The target is phenolic acid decarboxylase.

Target sequence: MENFIGSHMIYTYENGWEYEIYIKNDHTIDYRIHSGMVAGRWVRDQEVNIVKLTEGVYKVSWTEPTGTDVSLNFMPNEKRMHGIIFFPKWVHEHPEITVCYQNDHIDLMEESREKYETYPKYVVPEFAEITFLKNEGVDNEEVISKAPYEGMTDDIRAGRL

Starting minibinder sequence: MRELAREIAAEAEEKSPEKQERVRLAARLLGSQYRSPDIEIEFDEDDSIEDILLKILDAVEEGGPGEGERKWQLRRLQQIGNIVRSQ

The two are predicted to dock like this:
Amino acid sequence: MENFIGSHMIYTYENGWEYEIYIKNDHTIDYRIHSGMVAGRWVRDQEVNIVKLTEGVYKVSWTEPTGTDVSLNFMPNEKRMHGIIFFPKWVHEHPEITVCYQNDHIDLMEESREKYETYPKYVVPEFAEITFLKNEGVDNEEVISKAPYEGMTDDIRAGRL
Amino acid sequence: MRELAREIAAEAEEKSPEKQERVRLAARLLGSQYRSPDIEIEFDEDDSIEDILLKILDAVEEGGPGEGERKWQLRRLQQIGNIVRSQ
Repeated sequence: MENFIGSHMIYTYENGWEYEIYIKNDHTIDYRIHSGMVAGRWVRDQEVNIVKLTEGVYKVSWTEPTGTDVSLNFMPNEKRMHGIIFFPKWVHEHPEITVCYQNDHIDLMEESREKYETYPKYVVPEFAEITFLKNEGVDNEEVISKAPYEGMTDDIRAGRL
Repeated sequence: MRELAREIAAEAEEKSPEKQERVRLAARLLGSQYRSPDIEIEFDEDDSIEDILLKILDAVEEGGPGEGERKWQLRRLQQIGNIVRSQ
């Protein structure tokens, strides 16, 4: 658990989509999405549940204001993870509503969840490779502090950010 | 890039009111993802789709964008265009 808290990771799915997560403390993450259906979304202070399942395997799970449920299993020593995302029907059909700095639009996410259809959910289980891993310390507000730009993940890997 | 934004907005104006509202919301949210200490974008309820897109482009230009940020803007404008053209 100790070396997992503070982890800053980029994980790259088999289709090349890149997601970024920072395990800010033992109950909070920040994340930023660099490619894929919801590229451009970034979120700070997402409450999560974190469990060490066994040596080298960590589960991070949460519910988003949209009603989307996420569970990720990280195996940092093997540079692998598996995630499953349960998208409400409306998030799958109108993903653009979620592509923002969501912290400024929590009311909209919650209103949309109440207004639009949740079921049937669209379920996406996927493996990804951890393509960047660095411990940035606990409660570091500079790790994920702005919107993504083209090439940002390359800059992060190169230590330019 | 401003001309692309105007073309997208003009095309959106030909769509149903429901589609126009969807595009307007997506455009305003695009501006939100550029929040940083140095960039503030304010939208009026009466802003047209064109007004929203041009405000975003102007605000980002004031921040001195690098090449990656310009390419990102183009990608996001294209995504808005895709919403306009979607069924």

All structures and binding outcomes here come from computation, not from measurement.

## Variant 1: L54E, W72Y, V84I

Under these mutations, predicted affinity for the target goes down. In the starting binder, W72 in helix 4 lies against the target's H34, A39, G40, P148 and Y149, while L54 and V84 make no lasting contact. The variant has no reliable binding pose to compare. A charge replacing leucine in helix 3 could disturb the binder's fold, but the mutations can't be separated here. The starting design remains the running best.

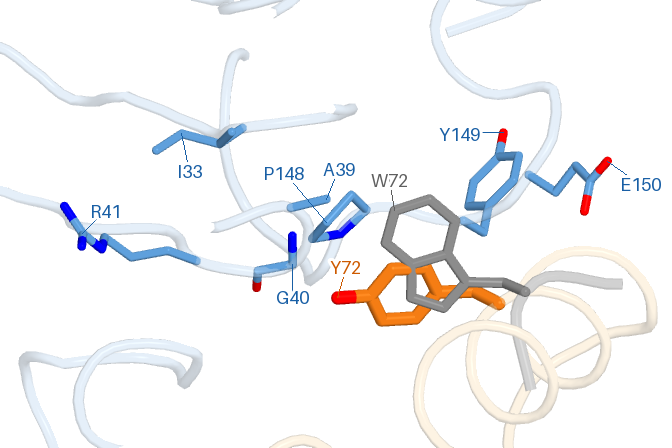
W72Y near target residues A39, G40, P148 and Y149, with the old side chain gray, the new one orange and the target's residues blue. Throughout, dashed lines are the polar contacts of just the one model drawn; the text counts only contacts that most of the models share.

## Variant 2: I39E, W72Y, Q73F

Of the two, the running best and this variant, the better predicted binder is the variant. Y72 keeps the ring contacts with target G40, P148 and Y149, adds E150, and hydrogen-bonds to the backbone of H34 and G40. Tyrosine plausibly suits a site offering both a surface for a ring and exposed backbone. Binder positions 39 and 73 stay out of contact.

Elsewhere, binder Q33 trades a hydrogen bond with target W42 for one with G40, and binder R76 gains one with the backbone of V99. No single mutation gets the credit, but W72Y alone evidently doesn't account for variant 1's decline. All three are carried forward.

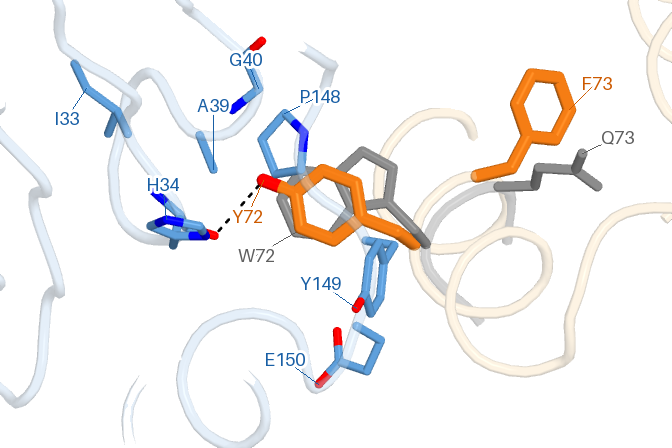
W72Y and Q73F, with target residues H34, G40, P148, Y149 and E150.

## Variant 3: Q33N, E69D, Y72A

Bearing these substitutions, the binder is predicted to bind much less strongly, and no dependable pose emerges. Each shortens a contacting side chain. Alanine removes the ring at 72, asparagine may not reach target G40 and C100 as Q33 does from helix 2, and aspartate may fall short of target Y149. The lost ring is a reasonable suspect, though not an isolated one.

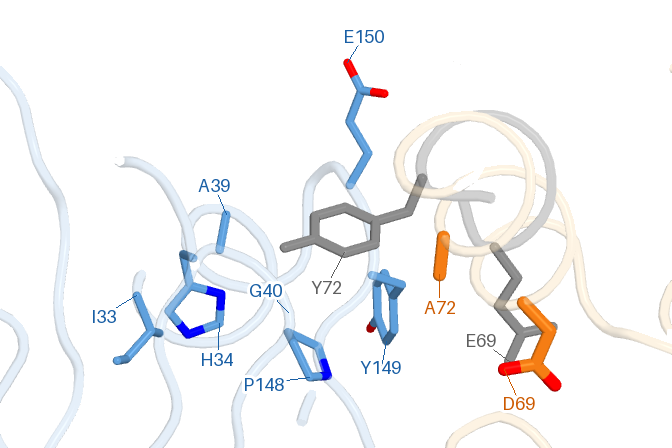
Y72A and E69D, with target residues H34, G40, P148 and Y149.

## Variant 4: R35Y, K71N, Y72F

From what the model says, this combination likely has little effect on binding. F72 lacks tyrosine's hydrogen bonds but still covers target G40, P148 and Y149. N71 touches target E150 as the lysine did, and the loop mutation R35Y gives up a salt bridge with target D104. Unless the effects offset each other, the ring at 72 matters more than its hydroxyl and that salt bridge is dispensable. The running best stays.

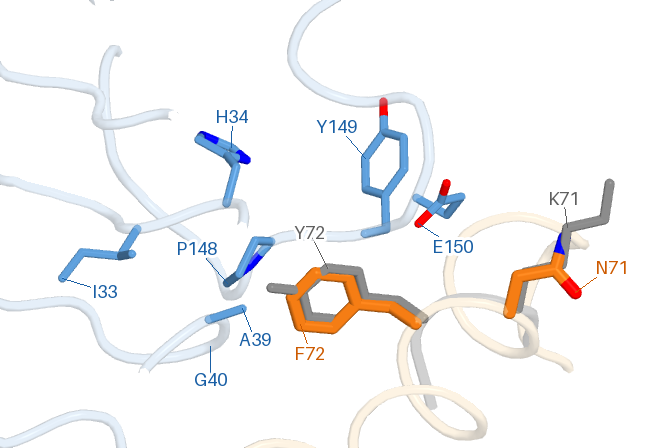
Y72F and K71N, with target residues G40, P148, Y149 and E150.

## Variant 5: Q79R

The Q79R variant's predicted engagement with the target remains about steady. Q79 in helix 4 hydrogen-bonds to the backbone of target A39. The longer arginine bonds to the backbone of G36 and M37 instead and rests against M37, while binder R75 loses its bond to target H34. This looks like an even exchange along one target loop, and it isn't kept.

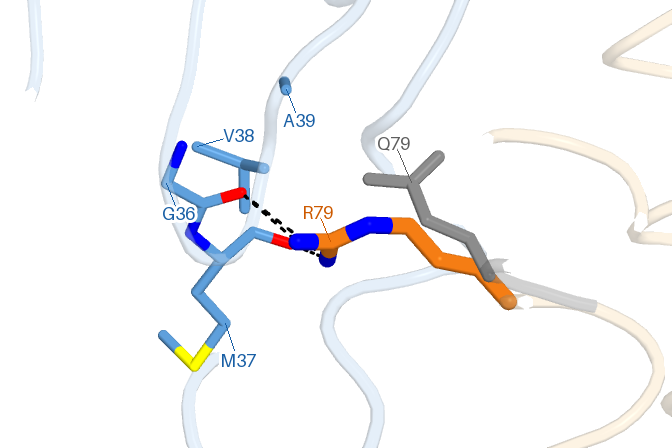
Q79R beside the target loop from G36 to A39.

## Variant 6: A26N, R35I, R75K

This variant behaves in the model as a badly compromised binder. N26 still touches target E96, and I35 loses the salt bridge with target D104. K75 keeps the salt bridge with target E150 but not arginine's hydrogen bond to the H34 backbone. Both lost interactions also disappear in variants 4 or 5 without evident cost, so the contacts don't explain so large a drop.

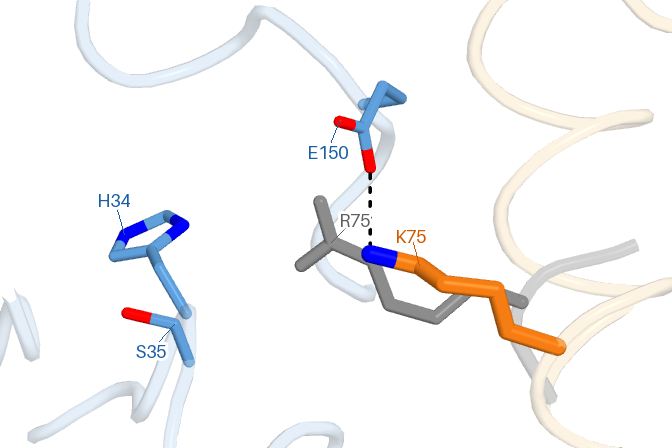
R75K, with target residues H34, S35 and E150.

## Variant 7: S32A, G68A, Y72H

Under these mutations, computed affinity falls sharply, and the binder can't be placed with confidence. S32A removes the hydroxyl that bonds to target H105. G68A adds a methyl where the binder's backbone hydrogen-bonds to that of target E150, and Y72H puts a smaller, more polar ring against target P148 and Y149. Any of these could contribute.

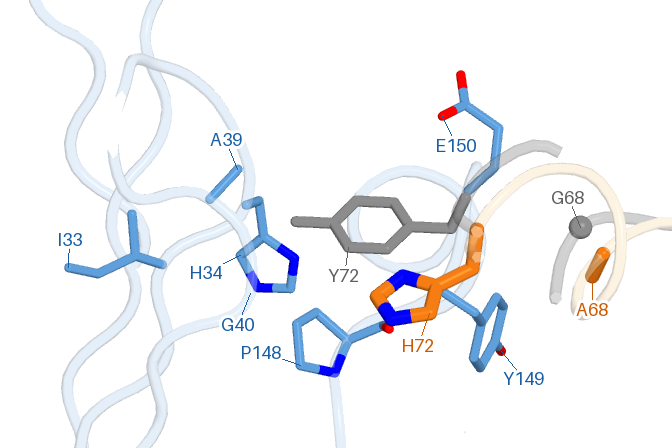
Y72H and G68A, with target residues G40, P148, Y149 and E150.

## Variant 8: G68M

Between the running best and G68M, the better predicted binder is the running best, by a wide margin. Methionine touches target Y149 and E150, but glycine's backbone hydrogen bond with E150 is gone. Further along helix 4, binder Y72, R76 and Q79 lose bonds to the backbone of target H34, V99 and A39, respectively. The likely reason is that glycine allows a close approach, and a side chain here displaces the helix. That would fit G68A in variant 7 too.

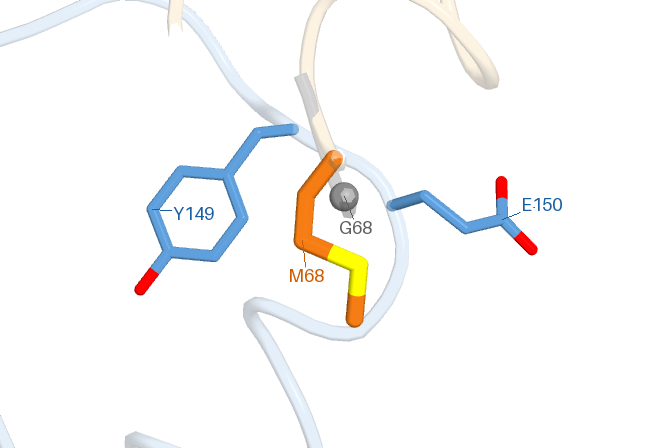
G68M beside target residues Y149 and E150.

## Variant 9: V60F

Bearing V60F, the binder is predicted to bind the target more strongly. Neither valine nor phenylalanine at this loop position makes a lasting target contact, so the effect seems indirect. Binder L25 now reaches target L108, and binder Y34 meets target A147 and bonds to the P148 backbone, while Q79 loses its bond to A39.

The larger side chain may adjust the binder's own packing. The Y34 contacts also appear in variant 6, so they aren't a sufficient explanation. V60F joins the running best.

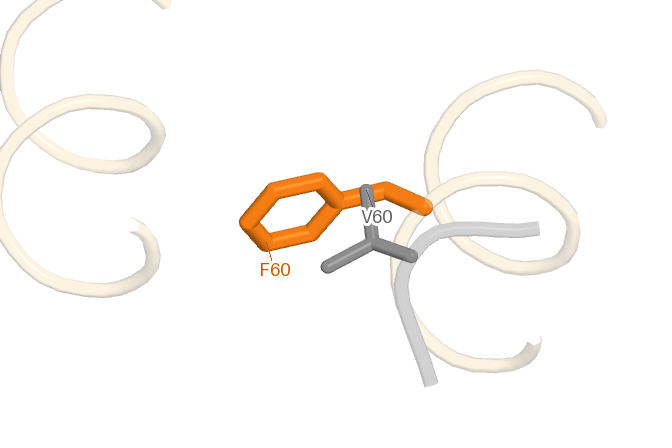
V60F, with no target residue close enough to be drawn.

## Variant 10: L29Y, Y72W, Q79T

According to the model, these mutations likely diminish binding greatly, leaving no trustworthy pose. L29 in helix 2 sits among target I97, C100, H105 and L108, a largely nonpolar patch where tyrosine may be too bulky. Q79 only grazes the target by now, and tryptophan at 72 is accommodated in the starting design. That points toward L29Y without proving it.

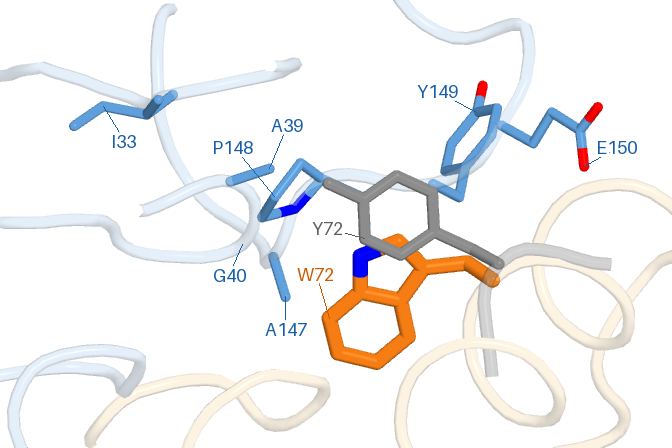
Y72W, with target residues A39, G40, P148 and Y149.

## Variant 11: K15L

With K15L, modelled engagement with the target stays about level. This binder loop position is out of contact as either lysine or leucine, which fits the neutral result. The running best is unchanged.

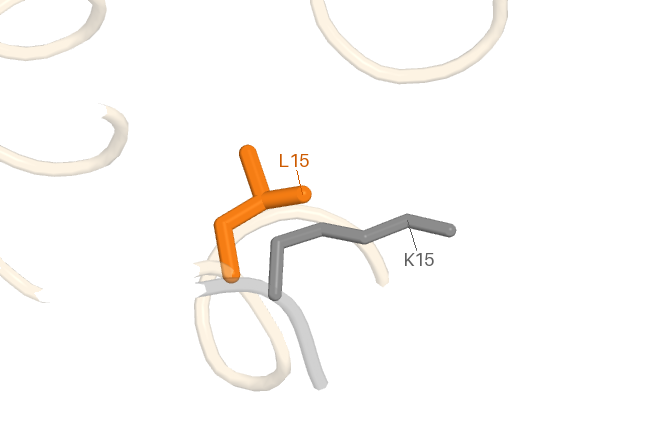
K15L, with no target residue near enough to show.

## Variant 12: E18S, Q33M, E69F

This variant comes out of the prediction as a far weaker binder, with no settled pose. Binder E18 and E69 only brush target H94 and Y149. Q33 is more involved, bonding to the backbone of target G40 and touching C100 and A147. Methionine has similar length but can't donate that hydrogen bond, which may be part of the cost.

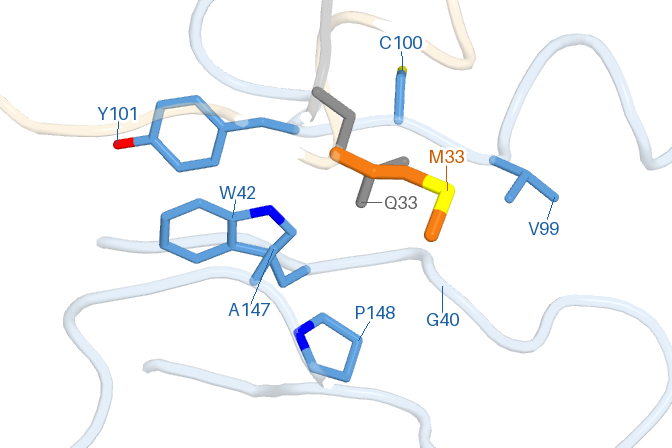
Q33M, with target residues G40, W42, C100 and A147.

## Variant 13: K15L, G66E, V84I

Under these mutations, predicted affinity goes up. L15 and E66 make no lasting contact, but I84, late in helix 4, reaches target E96 as valine did not. Binder R22 gains a hydrogen bond to the backbone of target E93, and Q33 gains bonds to W42 and the Y101 backbone. Meanwhile binder L25 leaves target I97 and L108, and I83 leaves E96.

K15L is neutral alone, so G66E, V84I or the combination is the likelier cause. Glutamate may steady the start of helix 4 better than glycine. V84I also appears in the weaker variant 1, so it guarantees nothing by itself. All three are carried forward.

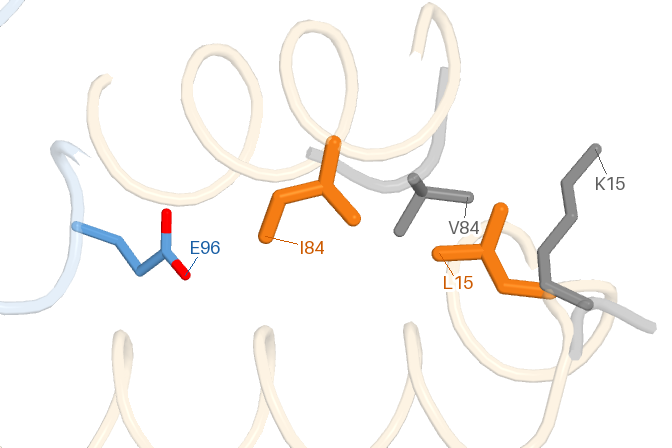
V84I and K15L, with target E96 drawn and the old binder laid onto the new pose.

## Variant 14: L29E, Q33V, R76H

Of the running best and this variant, the running best is predicted to bind far better, and the variant's placement is uncertain. L29E brings a charge to the patch around target I97 and L108. Q33V removes the amide that bonds to target G40, W42 and Y101. Histidine at 76 probably can't span the backbone of target G36, M37 and A39 as arginine does. Their separate costs are unknown.

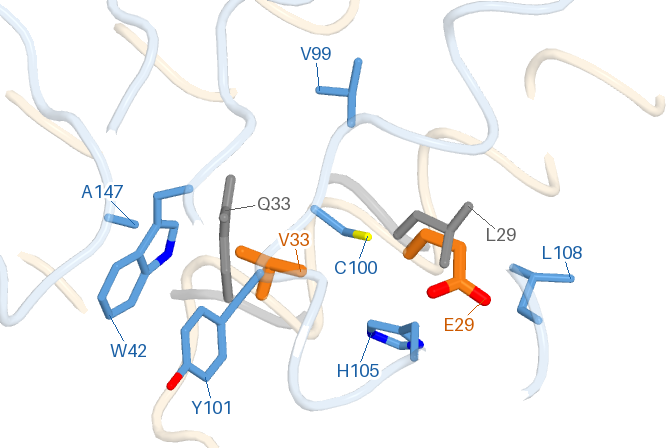
Q33V and L29E laid onto the earlier design's pose, with target residues W42, C100, Y101, H105 and L108.

## Variant 15: Q33Y, E69V, Y72I

Bearing these substitutions, the binder is expected to bind much more weakly, again without a credible pose. Q33Y puts a bulky ring where a slim amide makes hydrogen bonds, and Y72I replaces the flat ring against target G40, P148 and Y149 with a branched chain. E69 has only a marginal contact with target Y149, so the other two mutations are the likelier causes.

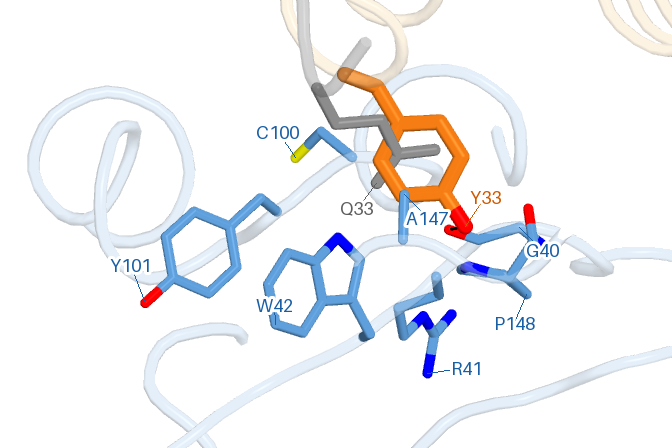
Q33Y, with target residues G40, W42, C100, Y101 and A147.

## What this target wants

The best design overall is variant 13, which carries K15L, I39E, V60F, G66E, W72Y, Q73F and V84I. It has a confident modelled interface and is predicted to bind far better than the start.

Final sequence: MRELAREIAAEAEELSPEKQERVRLAARLLGSQYRSPDEEIEFDEDDSIEDILLKILDAFEEGGPEEGERKYFLRRLQQIGNIIRSQ

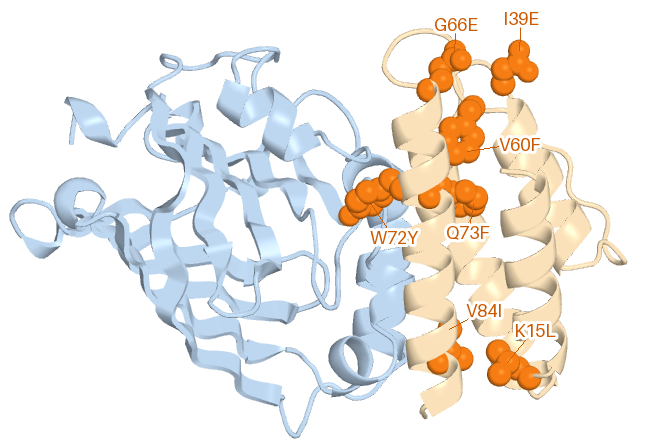
The final complex, with the target pale blue, the binder pale orange and side chains that differ from the start as orange spheres.

On binder helix 2, the predictions favor leucine at 29 against the patch around target I97 and L108, and glutamine at 33 for hydrogen bonds to target G40, W42 and Y101. Every variant that replaces either fares much worse, though always with other mutations present. Binder R22 adds a salt bridge with target E96, and S32 bonds to target H105.

On helix 4, they favor glycine at 68, where the backbone meets target E150, and an aromatic ring at 72 against target G40, P148 and Y149, with tyrosine retained and phenylalanine apparently tolerated. Binder R75 pairs with target E150, R76 bonds to the backbone of the target's G36 to A39 loop, and I84 rests against target E96.

Bulk at binder position 68 is the clearest thing to avoid. Charge or extra size at 29, loss of the glutamine at 33, and small or aliphatic residues at 72 also look risky. Positions away from the interface deserve attention too, since V60F improves predicted binding without touching the target.